# Replacements in a nanobody against Aplysiidae globin

The target, globin from Aplysiidae: MSLSAAEADLAGKSWAPVFANKDANGDAFLVALFEKFPDSANFFADFKGKSVADIKASPKLRDVSSRIFTRLNEFVNNAADAGKMSAMLSQFAKEHVGFGVGSAQFENVRSMFPGFVASVAAPPAGADAAWTKLFGLIIDALKAAGK

The starting nanobody, numbered sequentially along its chain: EVQLLESGGGEVQPGGSLRLSCAASGFSFDVYLMSWYRQAPGKQREWVSTILLSGSTNYAESVKGRFTISRDNAKNTLYLQMSSLRAEDTAVYYCAKVTFARRRPSENAVDYWGQGTLVTVKP

The two are predicted to dock like this:
Amino acid sequence: MSLSAAEADLAGKSWAPVFANKDANGDAFLVALFEKFPDSANFFADFKGKSVADIKASPKLRDVSSRIFTRLNEFVNNAADAGKMSAMLSQFAKEHVGFGVGSAQFENVRSMFPGFVASVAAPPAGADAAWTKLFGLIIDALKAAGK
Amino acid sequence: EVQLLESGGGEVQPGGSLRLSCAASGFSFDVYLMSWYRQAPGKQREWVSTILLSGSTNYAESVKGRFTISRDNAKNTLYLQMSSLRAEDTAVYYCAKVTFARRRPSENAVDYWGQGTLVTVKP
Repeated sequence: MSLSAAEADLAGKSWAPVFANKDANGDAFLVALFEKFPDSANFFADFKGKSVADIKASPKLRDVSSRIFTRLNEFVNNAADAGKMSAMLSQFAKEHVGFGVGSAQFENVRSMFPGFVASVAAPPAGADAAWTKLFGLIIDALKAAGK
Repeated sequence: EVQLLESGGGEVQPGGSLRLSCAASGFSFDVYLMSWYRQAPGKQREWVSTILLSGSTNYAESVKGRFTISRDNAKNTLYLQMSSLRAEDTAVYYCAKVTFARRRPSENAVDYWGQGTLVTVKP
């Protein structure tokens, strides 16, 4: 499963300004995620038990956000390639099953990510649906792996 | 606790200027898009302006060229500089923190509203 070429283009166009300042935007996304869904921080060893204020001040925030945004950039860049997406989704699911992270955590991300992208820079019409579908593929891969 | 406290409202003559401020606390101000809304007597609350994380600004057509939104993240403060005020600008102005959790792109639900500050443009 993959995005259509049109869907991948919309996700890519909405993503470009976010990734162009990935350090600041990655940090901002994680802070907003942890404020909205505080239990999410407990899935990161560097952040477990810490307040959002402590996380925001931590040099580890950048290390974590950079890994997440770099990985998401790979999904966006390959979103319309069904063969690459299949392999990438399978590998992603394997990694996260081992950590006890499942589809529910990514439902939380899906619920807020299109709005976060829109809060950085105005996206093209239809980008919200493209993001929702992309995260749907990730969620489905986690569910197929038994999460 | 999230608080949004507007100030700077008052009475002004047509063509006059006012600067509204909104002091924010209880959340990480600098990671959220912020907006101004207003509600004229007997009307529904309407969007006025938004400042995005990129610093880009958007305005309702009725205020474009007359109002300027800005923010100072170090002071956790949102601003609305209003100029060339008209009678139709009379309203209570609300500072708003916008939610990321929503069902559709066109439904950016406001997480928290301020108490509002009244702007009256005299006839």

Nothing here was measured, and every structure and outcome is a computed prediction.

## Step 1: S28→Y, F100→V and R102→Y

In the binder's CDR1, S28 hydrogen-bonded to target E35. In CDR3, F100 lay against target A32, M112, G115, F116 and S119, while R102 only grazed the globin. The variant was far inferior by the score to the starting design, which remained the incumbent. It could not be placed reliably on the target, and no single replacement can be blamed.

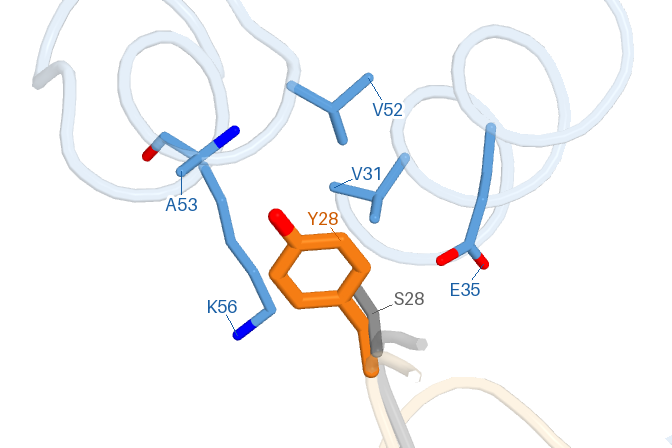
S28→Y near target E35 and K56, with the old side chain gray, the new one orange and target residues blue. These views use one predicted model apiece and draw its polar contacts as dashes; the discussion ignores those that don't recur across predictions.

## Step 2: L33→F

Binder L33, in CDR1, rested against target S119. Phenylalanine proved far inferior and left the binding geometry uncertain. A rigid ring may be too bulky so close to this helix.

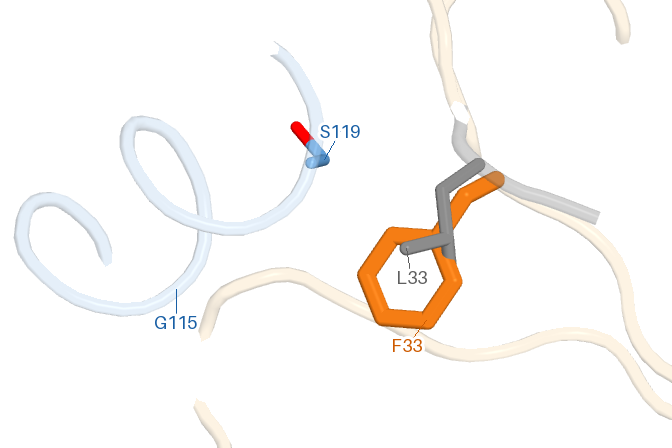
L33→F beside target G115 and S119.

## Step 3: S28→R

Binder S28 held target E35 through both backbone and side-chain hydrogen bonds. By the score, arginine was much inferior, and no dependable complex emerged. A long side chain probably cannot reproduce serine's short-range bond, even with a charge that complements glutamate.

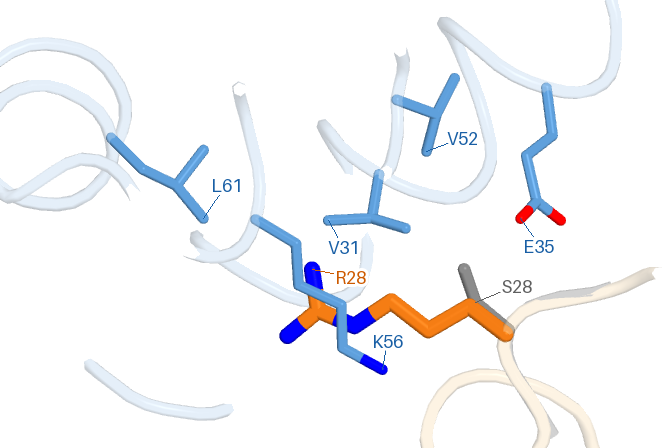
S28→R, laid onto the incumbent's pose, near target E35, V52 and K56.

## Step 4: P105→N

Binder P105, in CDR3, only brushed target D128. Asparagine scored about level, so the incumbent stayed. N105 made no lasting target contact, suggesting that this position contributes little to the interface.

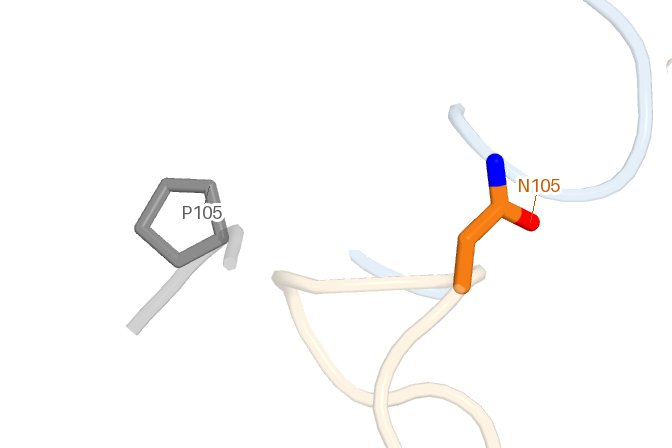
P105→N, with the old binder laid onto the new pose and no target residue close enough to draw.

## Step 5: A101→P

Binder A101, in CDR3, had only a glancing contact with target S111. Proline was superior by the score, and this variant became the incumbent.

P101 sat against target G115, A118 and S119. Its neighbors adjusted too: binder F100 exchanged target A32 and F116 for K36, and binder R103 gained target A125. Proline restricts the backbone and offers a nonpolar ring, so it may have steadied the loop while covering these small helix residues.

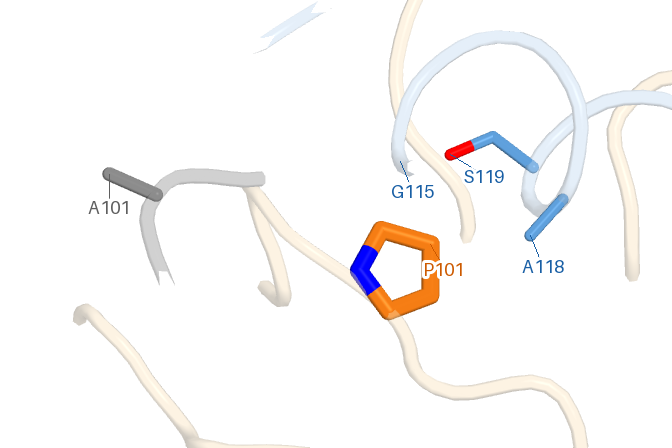
A101→P beside target G115, A118 and S119, with the old binder laid onto the new pose.

## Step 6: V31→A, L53→V and R103→Q

Binder V31, in CDR1, touched target A28, V31 and A32. In CDR2, L53 contacted target S119 and V120, and in CDR3, R103 met target P123 and A125. The combination was far inferior to the incumbent and had no trustworthy placement. Shortening all three side chains may have removed useful packing, though their separate effects are unknown.

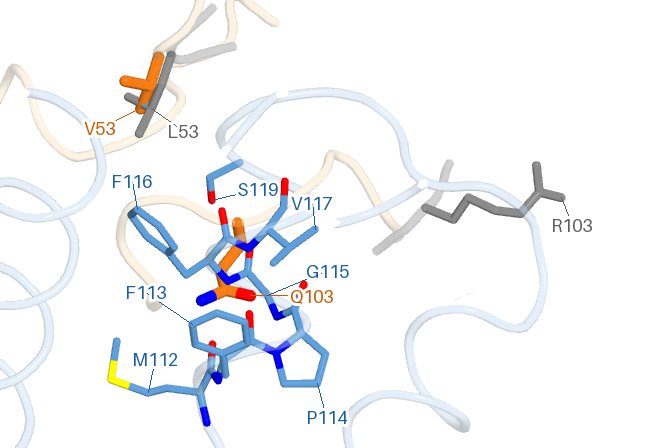
R103→Q and L53→V, laid onto the incumbent's pose, near target G115, F116 and S119.

## Step 7: L53→Y

Besides leaning on target S119 and V120, binder L53 shared a backbone hydrogen bond with S119. Tyrosine came out greatly inferior, with the nanobody's position unresolved. Its larger ring may have kept the two backbones from approaching closely.

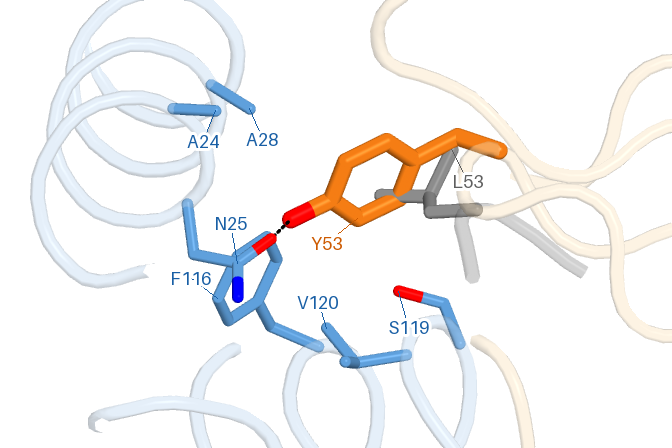
L53→Y among target A28, F116, S119 and V120.

## Step 8: Y32→K, L52→Y and R103→T

Binder Y32 touched target A32 and hydrogen-bonded to E35. Binder L52 lay along target S119 to A121, and binder R103 met P123 and A125. The result was far inferior by the score.

K32 formed a salt bridge with target E35 but lost A32, Y52 spread across A118 to A122, and T103 kept only A125. Lost packing may have outweighed the added contacts, but the three replacements cannot be separated.

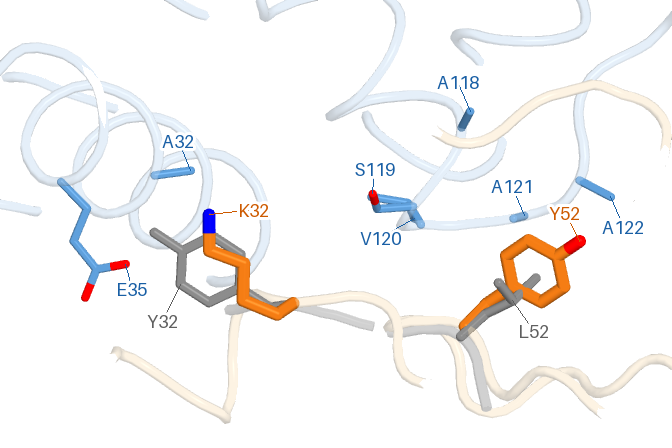
L52→Y and Y32→K with target A32, E35 and A118 to A122.

## Step 9: V31→I

Binder V31 fitted against a nonpolar helical patch formed by target A28, V31 and A32. Isoleucine, just one carbon larger, was far inferior. It touched the same three residues, so the contacts do not explain the loss, although a tight fit is one possibility.

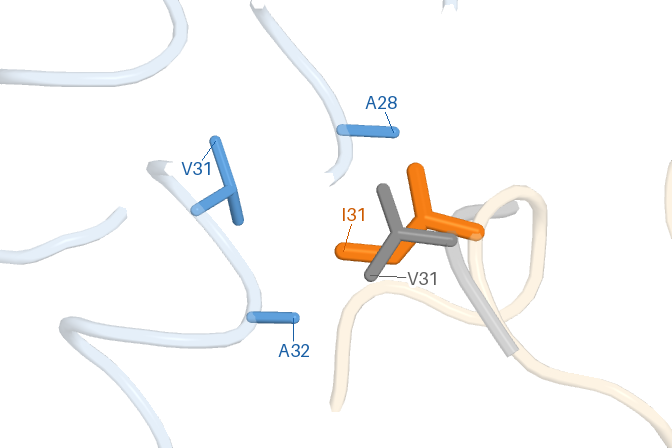
Binder V31→I against target A28, V31 and A32.

## Step 10: V31→Y

The same binder valine, on the same patch, was replaced with tyrosine. The score put this variant far below the incumbent. Y31 kept target A28 and V31 and reached K56, but lost A32. Together with step 9, this suggests little room for anything larger than valine.

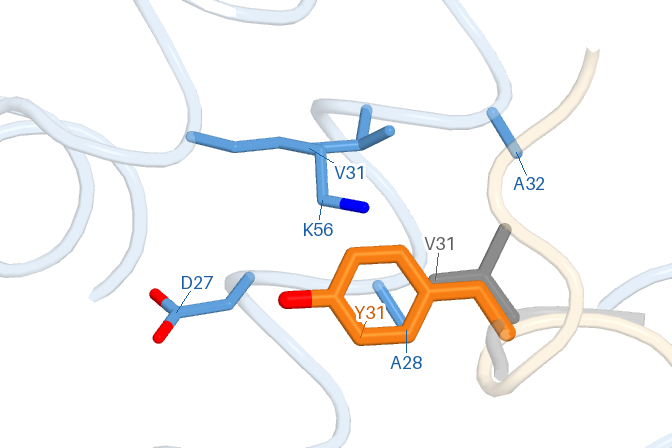
Binder V31→Y near target A28, V31, A32 and K56.

## Step 11: L33→A, S54→D and R102→Y

Binder L33 touched target S119, and binder R102 skimmed A118. In CDR2, S54 hydrogen-bonded to the backbone of target V120 through both its own backbone and its hydroxyl. This combination was superior by the score, and all three replacements passed into the incumbent.

A33 still reached target S119. D54 lost the hydroxyl's bond but kept the backbone one and settled against V120 and A121. Binder F100 moved from target K36 to P114 and G115, while binder P101 lost G115. A smaller residue at 33 might ease the approach to the helix, consistent with step 2, but its effect was not isolated.

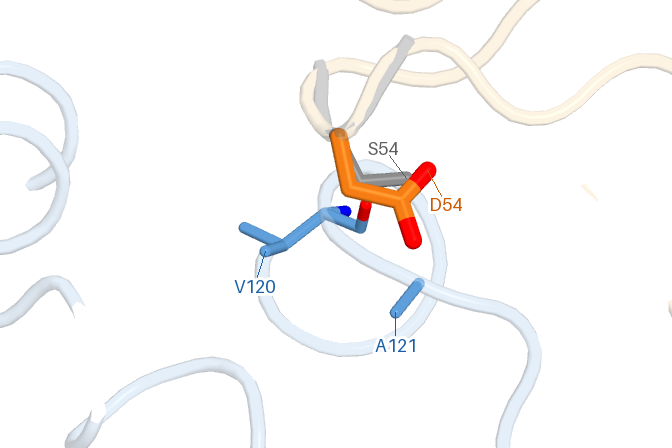
S54→D beside target V120 and A121.

## Step 12: Y102→R

Binder Y102 had no persistent contact with the target. Restoring arginine gave a superior score and a new incumbent. R102 now formed a salt bridge with target D128, the likely source of the gain. This also implies that step 11 owed its advantage to L33→A, S54→D or both.

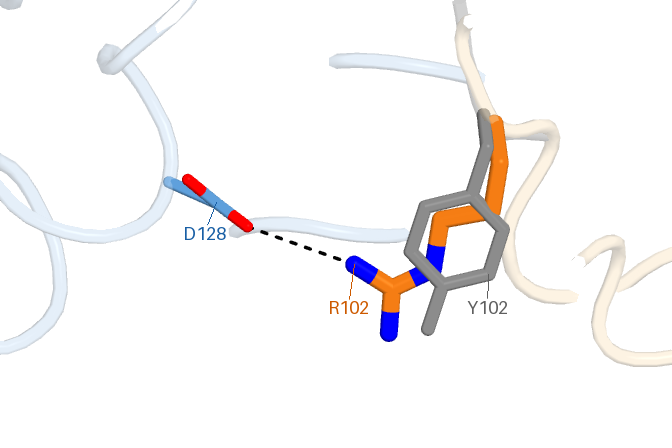
Y102→R beside target D128.

## Step 13: P101→G

Binder P101 rested on target A118 and S119. Glycine was much inferior by the score. G101 made a backbone hydrogen bond with S119 but gave up the ring's packing. Binder F100 also slid from target P114 and A118 toward K36 and M112, and binder R103 lost A125. As in step 5, the loop seemed to benefit from proline's stiffness and nonpolar surface.

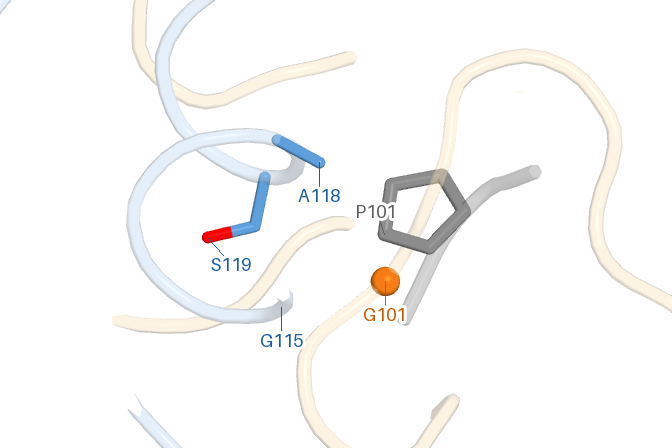
P101→G near target G115, A118 and S119.

## Step 14: F27→N

Binder F27, in CDR1, made only faint contact with target E35. With asparagine, the design was far inferior, even though N27 touched target A53 and made a backbone hydrogen bond to K56. Phenylalanine here often supports CDR1 from within a nanobody, so its removal may have disturbed the loop's shape.

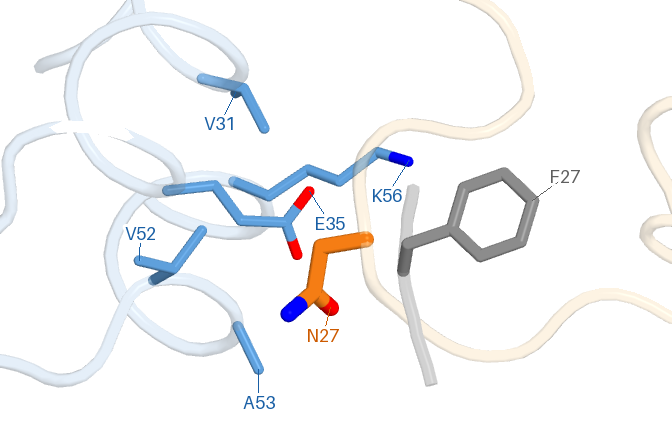
F27→N near target E35, A53 and K56.

## Step 15: F100→H

Binder F100 lay against target P114, G115, A118 and D128. Histidine was about even by the score and was not adopted. H100 kept P114 and G115, lost A118 and hydrogen-bonded to D128. The polar bond may have compensated for reduced packing.

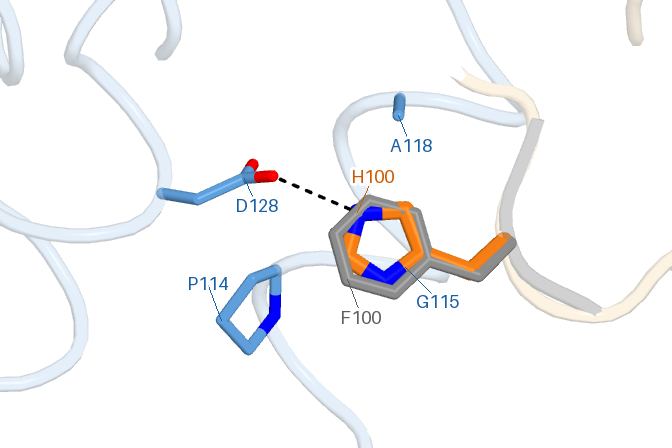
F100→H among target P114, G115, A118 and D128.

## Step 16: D54→N

Binder D54 touched target V120 and A121 and shared a backbone hydrogen bond with V120. The score was essentially unchanged, and aspartate was retained. N54 made the same contacts, so the negative charge appeared dispensable.

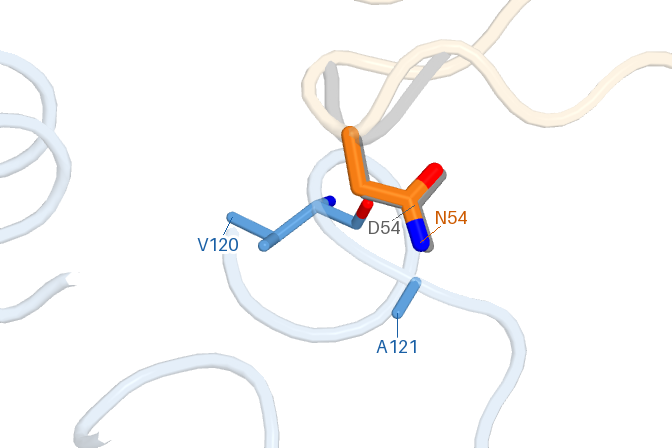
D54→N beside target V120 and A121.

## The final design

The best design was the incumbent from step 12. It carried L33→A, S54→D and A101→P, was far superior to the start by the score, and had a confidently predicted interface.

Its sequence: EVQLLESGGGEVQPGGSLRLSCAASGFSFDVYAMSWYRQAPGKQREWVSTILLDGSTNYAESVKGRFTISRDNAKNTLYLQMSSLRAEDTAVYYCAKVTFPRRRPSENAVDYWGQGTLVTVKP

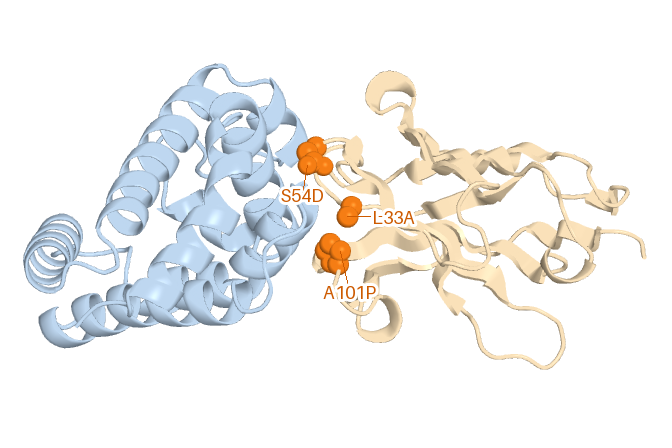
The final complex, with the target pale blue, the binder pale orange and side chains that differ from the start as orange spheres.

## What this target wants from a binder

In CDR1, the predictions favor serine at 28 and tyrosine at 32, both hydrogen-bonding to target E35, and a compact valine at 31 against the nonpolar patch. Binder D30, never varied, pairs with target K56. Alanine suffices at binder position 33, and F27 seems worth keeping despite its slight contact.

In CDR2, they favor leucines at 52 and 53, with backbone hydrogen bonds from positions 53 and 54 to target S119 and V120. Aspartate and asparagine serve about equally at 54.

In CDR3, they favor phenylalanine or histidine at 100, proline at 101 against the target helix, and arginine at 102 opposite target D128.

The predictions argue against bulkier side chains at binder positions 28, 31, 33 and 53, and against glycine at 101. Much of this site consists of small residues and exposed backbone, and a close fit with well-supported loops appears to matter more to predicted binding than extra contacts do.